Target, ribonuclease P protein component from Cytophagales: MGFSLKKHEILRSKKSIQELFENGSSFFLYPFKTFYLPNTGETCTQVLFTVPKKYFKKAVDRNLVRRRMREAYRLNKNALNSAQNESLSLSIALIYISKSKLSFNEIDDKLKQVIVRLNKVQS

Starting minibinder: DDEEDEDDEDDEDEFEFEFMSENDEFENDEDIIFYIIYAIDIVIDKLAERGLDKKLEKKMKKIKKKLEGKGVSNDEFKEFLRLVKIVLQELKKQ

Here is the predicted structure of the unmutated complex.
């Protein structure tokens, strides 16, 4: 399994993030509000992992959840069609909306469902 | 390898992601309820922060309480979501 999550796979560009939120499609699959948009001119799928401050005031809690999200994505990205085929490349935002600090296994299970949904929207 | 500073999220430029995508899809009714409640909590925070109309704040709290109870129909969910989206959009303009 390819576990590396490289720097160029992380969505960081302010312009790209704004474009994603303004023009992207979205769905909510608890705990993830997911935005996605085909990325014009990009060579790979890029993902933003965000944990809003609303329910988690402590940075340590937000960082823990974000790390779990990154780990789950890293372990499952081989199942994501857009990550395997540059002609399908997406900009993706995964926004964690929950009062609960979900375990890695819970996040992993839900992220797998998000990946299935992302694959369906491209077929 | 994880020596990257855990401060990334604080420096990612605060942005309010839009609840109000016209293309929002939901997997099930529990997700819809949770999403509306989250949006209401955001509205309540914004009303309290700005010191705005307490009557509207009270209305939002009533809707939240109904959503946390039982017997809310799908039509009621959709109407509450529509109302919450309108209020949140108006608060963004102010």
């Amino acid at each position: 399994m390819g576990f590396s999550l490289k720097k160029h796979e992380i969505l960081r560009s302010k312009k790209s993030i704004q474009e994603l939120f303004e023009n992207g499609s979205s769905f909510f699959l608890y705990p993830f509000k997911t935005f996605y948009l085909p990325n014009t001119g990009e060579t790979c799928t890029q993902v933003l992992f965000t944990v809003p401050k609303k329910y988690f005031k402590k940075a340590v809690d937000r960082n823990l959840v974000r790390r779990r999200m990154r780990e789950a994505y890293r372990l499952n990205k081989n199942a994501l069609n857009s990550a395997q085929n540059e002609s399908l490349s997406l900009s993706i935002a995964l926004i964690y909306i929950s009062k609960s600090k979900l375990s890695f296994n819970e996040i992993d299970d839900k992220l797998k469902q998000v990946i299935v949904r992302l694959n369906k929207v491209q077929s | 390898d994880d020596e990257e500073d855990e401060d990334d999220e604080d420096d990612e430029d605060e942005f309010e992601f839009e609840f109000m995508s016209e293309n929002d899809e939901f997997e099930n009714d529990e997700d819809i309820i949770f999403y509306i409640i989250y949006a209401i909590d955001i509205v309540i925070d914004k009303l309290a922060e700005r010191g705005l109309d307490k009557k509207l704040e009270k209305k939002m709290k009533k809707i939240k309480k109904k959503l946390e109870g039982k017997g809310v129909s799908n039509d009621e969910f959709k109407e509450f979501l529509r109302l919450v989206k309108i209020v949140l959009q108006e608060l963004k303009k102010q």

All structures and binding outcomes are computational predictions and have not been measured experimentally.

## Variant 1

F19->Y + N23->P altered the binder's first helix and the following loop. Neither original residue had assignable contacts, because the starting design could not be placed reliably. Estimated affinity was higher than that of the starting design. Y19 packed against target T50, P52 and I95, and P23 against target S26, F27, F28 and K33. Proline may have stiffened the loop, although neither replacement was tested alone. This variant became the template, the design on which further replacements were made.

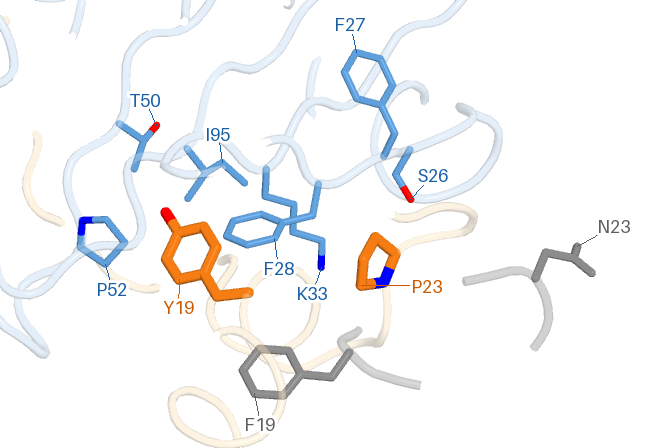
F19->Y + N23->P near target F28, T50, P52 and I95, with old side chains gray (overlaid on the new pose), new ones orange and target residues blue. The close-ups each come from a single predicted structure, whose polar contacts are dashed; the discussion ignores those that don't recur across predictions.

## Variant 2

E3->D + E27->D shortened two loop residues. E3 had grazed target S4 and L5, while E27 had formed a salt bridge with target R117, a backbone hydrogen bond with F28 and a packing contact with L29. Set against the template, the variant was a much weaker predicted binder. No reliable pose emerged. Aspartate may have been too short to reach R117, but its effect was not isolated.

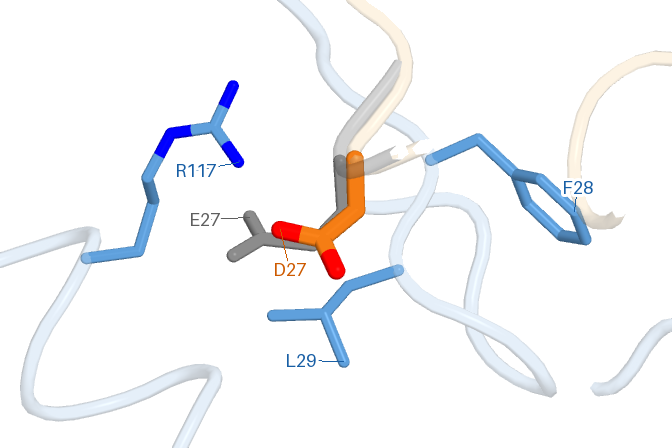
E27->D with target F28, L29 and R117.

## Variant 3

M20->L + D24->V replaced a first-helix methionine lacking stable contacts and a loop aspartate hydrogen-bonded to target S26. The computed result was a large improvement in binding. L20 only grazed target K33, whereas V24 packed against target F27 and K33, and binder Y19 gained contacts with target F21 and K33. A nonpolar residue plausibly suited the aromatic F27 better than a charged one, though L20 may also have contributed. This variant became the template.

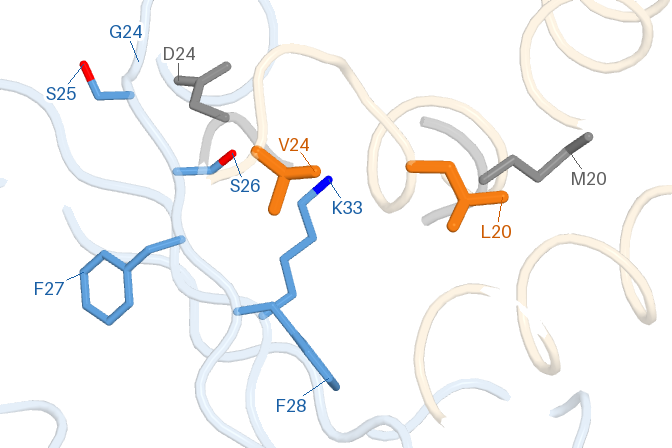
M20->L + D24->V with target S26, F27, F28 and K33.

## Variant 4

E3->R + I37->V changed a loop residue that had brushed target L5 and K7 and a second-helix residue that had brushed target Y55 and K99. The pair severely compromised predicted affinity. R3 made no stable contact, V37 still grazed Y55, and binder D7 lost its salt bridge with target R70. Arginine may have been repelled by this basic target, but these marginal contacts did not explain so large a loss.

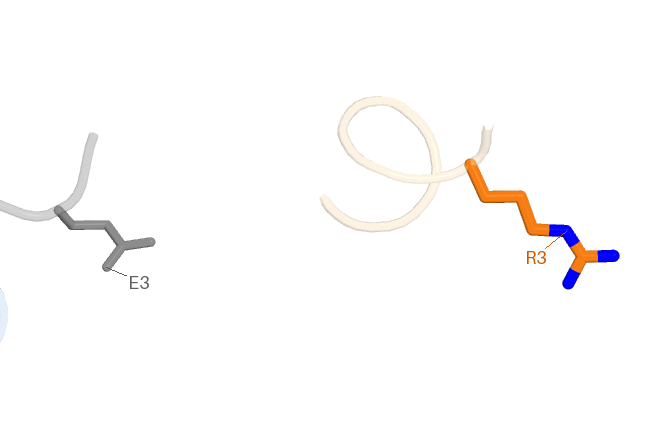
E3->R, with the old binder overlaid on the new pose.

## Variant 5

In D7->E + F15->L, the loop aspartate had paired with target R70, and the first-helix phenylalanine had packed against target I17, Q18 and F21. Modeling indicated impaired binding. E7 merely brushed target N63, L15 retained only F21, and binder E14 lost its salt bridge with target K14. Leucine probably covered this patch less fully than the aromatic ring, although E7 may have shared responsibility.

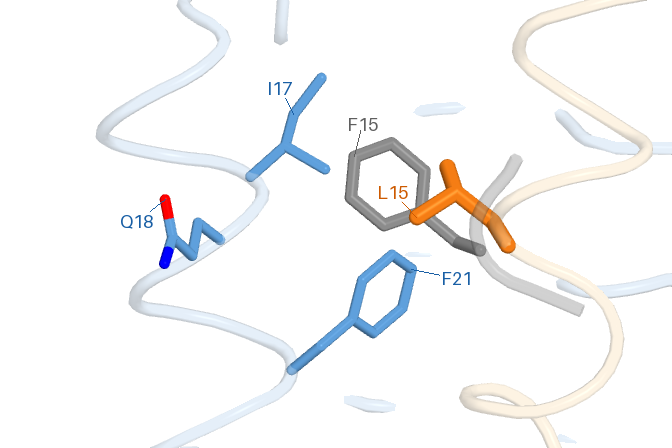
F15->L with target I17, Q18 and F21.

## Variant 6

F26->K replaced a loop residue that had packed against target F28. Affinity was estimated to be far below the template's. K26 found no stable partner, and binder Y19 and S21 lost backbone hydrogen bonds to target K33. Exchanging aromatic packing for a positive charge apparently unsettled the neighboring interface as well.

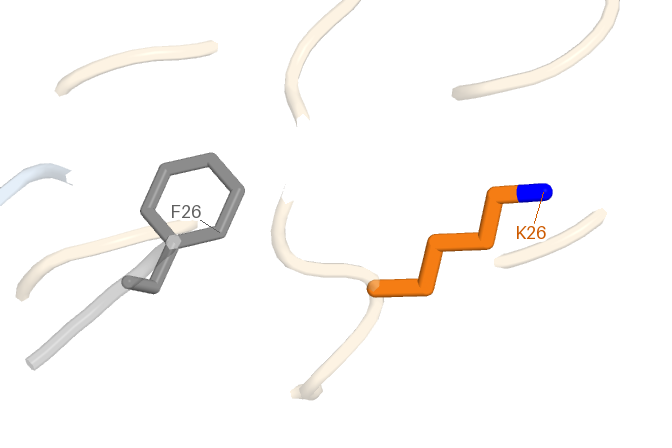
F26->K, with the old binder overlaid on the new pose.

## Variant 7

D7->K + F34->G reversed the charge facing target R70 and removed a second-helix side chain that had packed against target F28 and Y30. The variant was predicted to be a much weaker binder than the template and could not be positioned with confidence. Charge repulsion, lost packing and glycine's tendency to destabilize helices were all plausible causes.

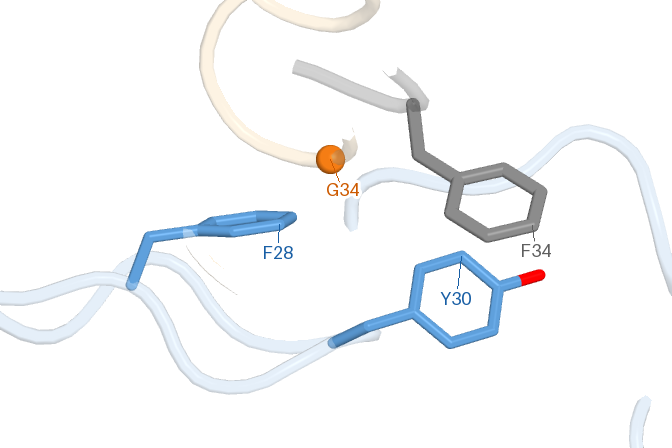
F34->G with target F28 and Y30.

## Variant 8

F34->L + Y35->R replaced adjacent aromatics in the second helix. F34 had contacted target F28 and Y30, while Y35 had packed against target F28, K33 and I97 and hydrogen-bonded to K33. The modeled result was a large loss of binding, with no dependable pose. Arginine beside K33 was a likely liability, but leucine could not be excluded as a cause.

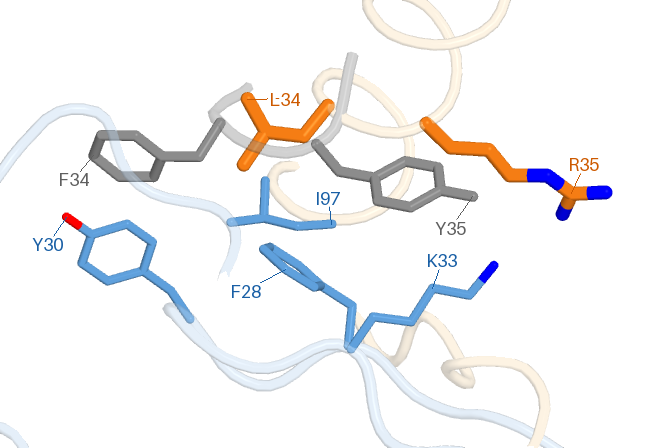
F34->L + Y35->R overlaid on the earlier pose, with target F28, Y30, K33 and I97.

## Variant 9

E3->D, now alone, shortened the loop residue that had grazed target L5 and K7. The replacement left predicted affinity essentially intact. D3 had no stable contact, binder E12 gained a salt bridge with target R66, and binder D7 lost its bridge with target R70. This tolerance pointed to E27->D as the likelier problem in variant 2, albeit on a different template.

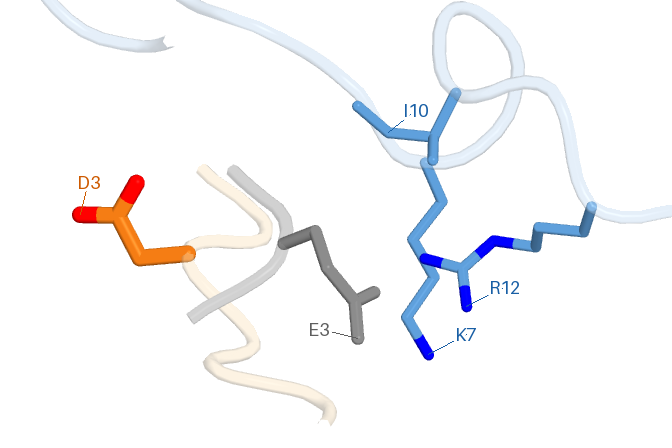
E3->D with target K7, I10 and R12.

## Variant 10

D13->K reversed the charge of a first-helix residue that had rested against target K53. Modeling showed strongly impaired binding. K13 made no stable contact, and the contacts of binder D7 with target R70 and binder S21 with target F35 disappeared. Repulsion between K13 and K53 was the simplest explanation.

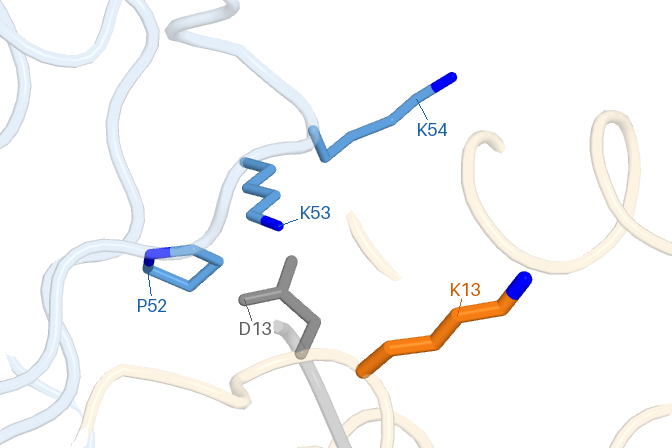
D13->K with target P52, K53 and K54.

## Variant 11

E9->S removed a loop charge that had lightly touched target A59, R62 and N63. Estimated affinity was close to the template's. S9 grazed target K53, and binder D7 again lost its bridge with target R70, suggesting that neither this bridge nor the E9 charge was essential.

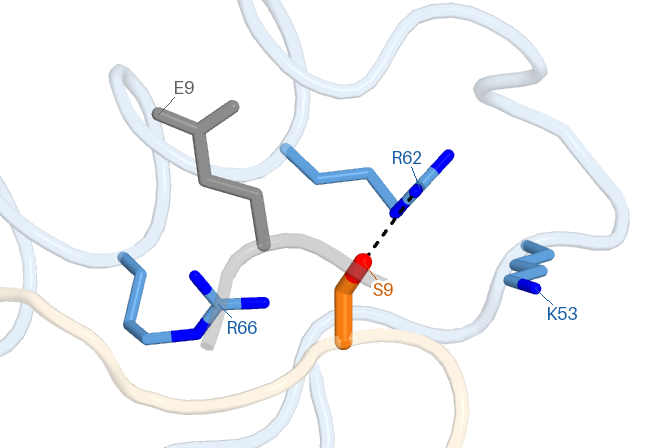
E9->S with target K53, R62 and R66, the old binder overlaid on the new pose.

## Variant 12

D7->Q + L20->D neutralized the partner of target R70 and added a charge where leucine had brushed target K33. Relative to the template, the variant was a far weaker predicted binder, and its placement was uncertain. Because the R70 bridge had seemed dispensable, suspicion fell on D20, as aspartate favors helices less than leucine does, but the effects were not separated.

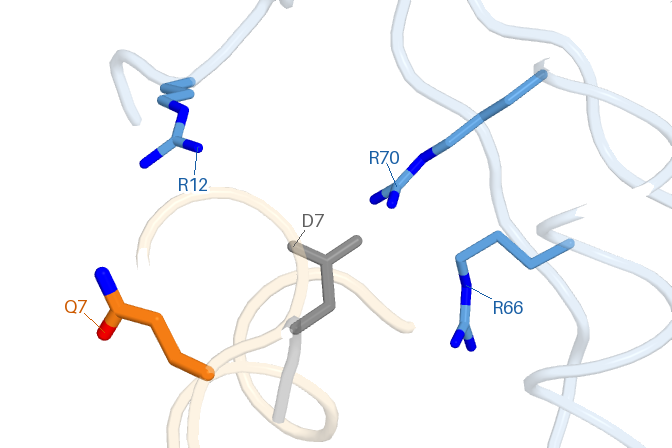
D7->Q with target R12, R66 and R70.

## Variant 13

F34->I placed a branched aliphatic residue where the ring had packed against target F28 and Y30. The computed result was an improvement in binding. I34 kept both partners, binder D13 gained a salt bridge with target K53, and binder E27 lost its backbone hydrogen bond with target F28. The smaller side chain may have seated the helix better, and it showed that position 34 did not need a ring. This variant became the template.

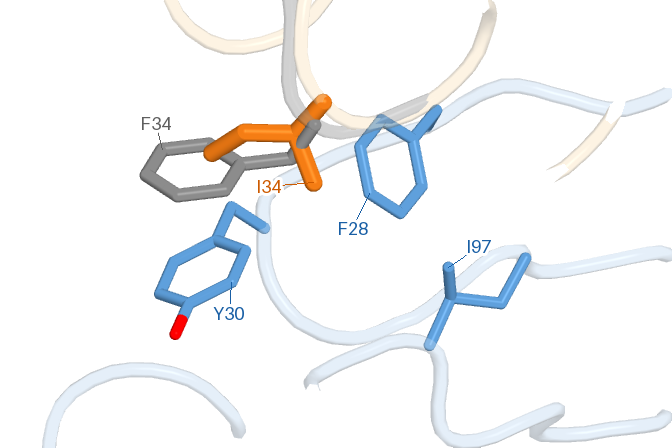
F34->I with target F28, Y30 and I97.

## Variant 14

D11->E lengthened a first-helix residue without stable target contacts. Predicted affinity was largely unaffected. E11 grazed target K53, and binder E9 gained salt bridges with target R62 and R66, while binder D13 lost its bridge with K53. These shifts may have offset one another.

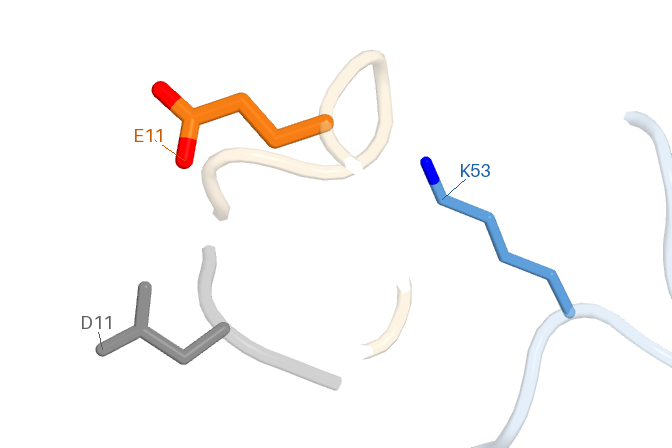
D11->E with target K53, the old binder overlaid on the new pose.

## Variant 15

D2->S + E22->Q neutralized two binder loop residues, neither of which had stable target contacts. Modeling indicated severely impaired binding. S2 brushed target K7, and Q22 packed against target F35 and hydrogen-bonded to the backbone of target F21. However, binder Y19 lost target T50 and P52, binder D13 lost target K53, and binder E18 lay near the like-charged target E22. The new contacts may have come at the cost of displacing the first helix.

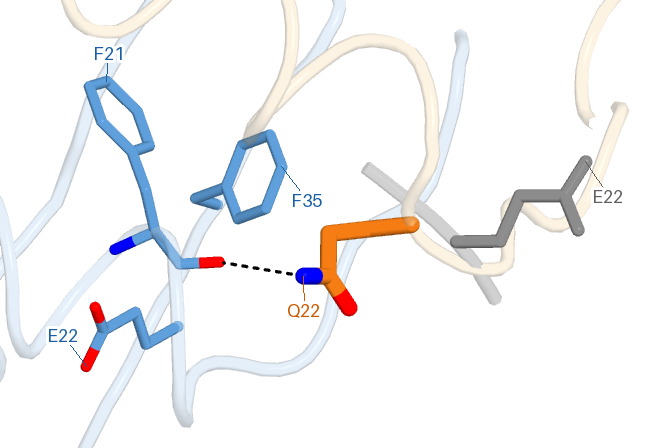
Binder E22->Q with target F21, E22 and F35.

## Variant 16

E3->D was tested on the current template, in which E3 had no stable target contact. Estimated affinity remained near the template's. D3 was likewise unengaged, consistent with a peripheral position that accepted either acidic residue.

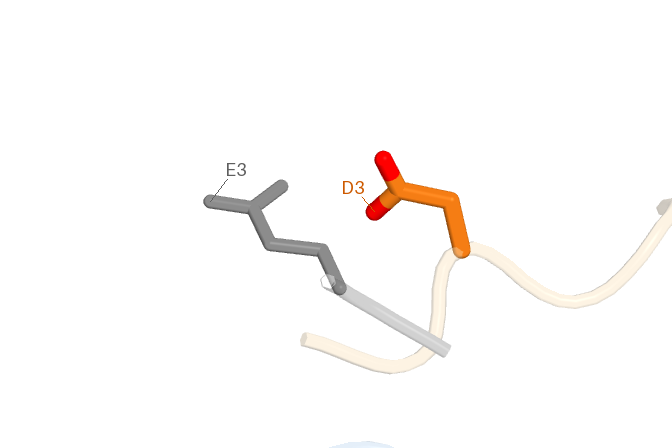
E3->D, with the old binder overlaid on the new pose.

## Final design and target preferences

Variant 13 was the best design, carrying F19->Y + M20->L + N23->P + D24->V + F34->I. It had a confidently modeled interface and far stronger predicted binding than the starting design.

Final sequence: DDEEDEDDEDDEDEFEFEYLSEPVEFENDEDIIIYIIYAIDIVIDKLAERGLDKKLEKKMKKIKKKLEGKGVSNDEFKEFLRLVKIVLQELKKQ

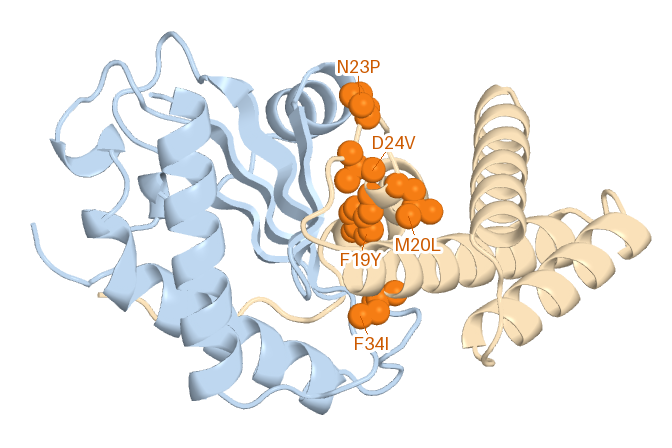
The final complex, with the target pale blue, the binder pale orange and side chains differing from the start as orange spheres.

The predictions favored nonpolar packing supported by acidic residues. In the binder's first helix, aromatic F15 covered target I17 and F21, and Y19 covered target F21, T50, P52 and I95. In the loop, P23 and nonpolar V24 lay along the target's S26–F28 strand, with aromatic F26 against F28. In the second helix, aliphatic I34 met target F28 and Y30, and Y35 met target F28, K33 and I97. Binder Y38, never varied, extended the packing to target P52, K54 and Y55.

Binder carboxylates complemented the target's positive charges: D5 paired with R67, E12 with R66, D13 with K53, E14 with K14, E25 and E27 with R117, and D45 with K54. Modest changes at binder positions 3, 9 and 11 were tolerated. The predictions argued most clearly against lysine at binder positions 13 and 26. Paired replacements also cautioned, less conclusively, against positive charges at 3, 7 and 35, smaller side chains at 15 and 27, aspartate at 20, glycine at 34, and neutralizing positions 2 and 22 together.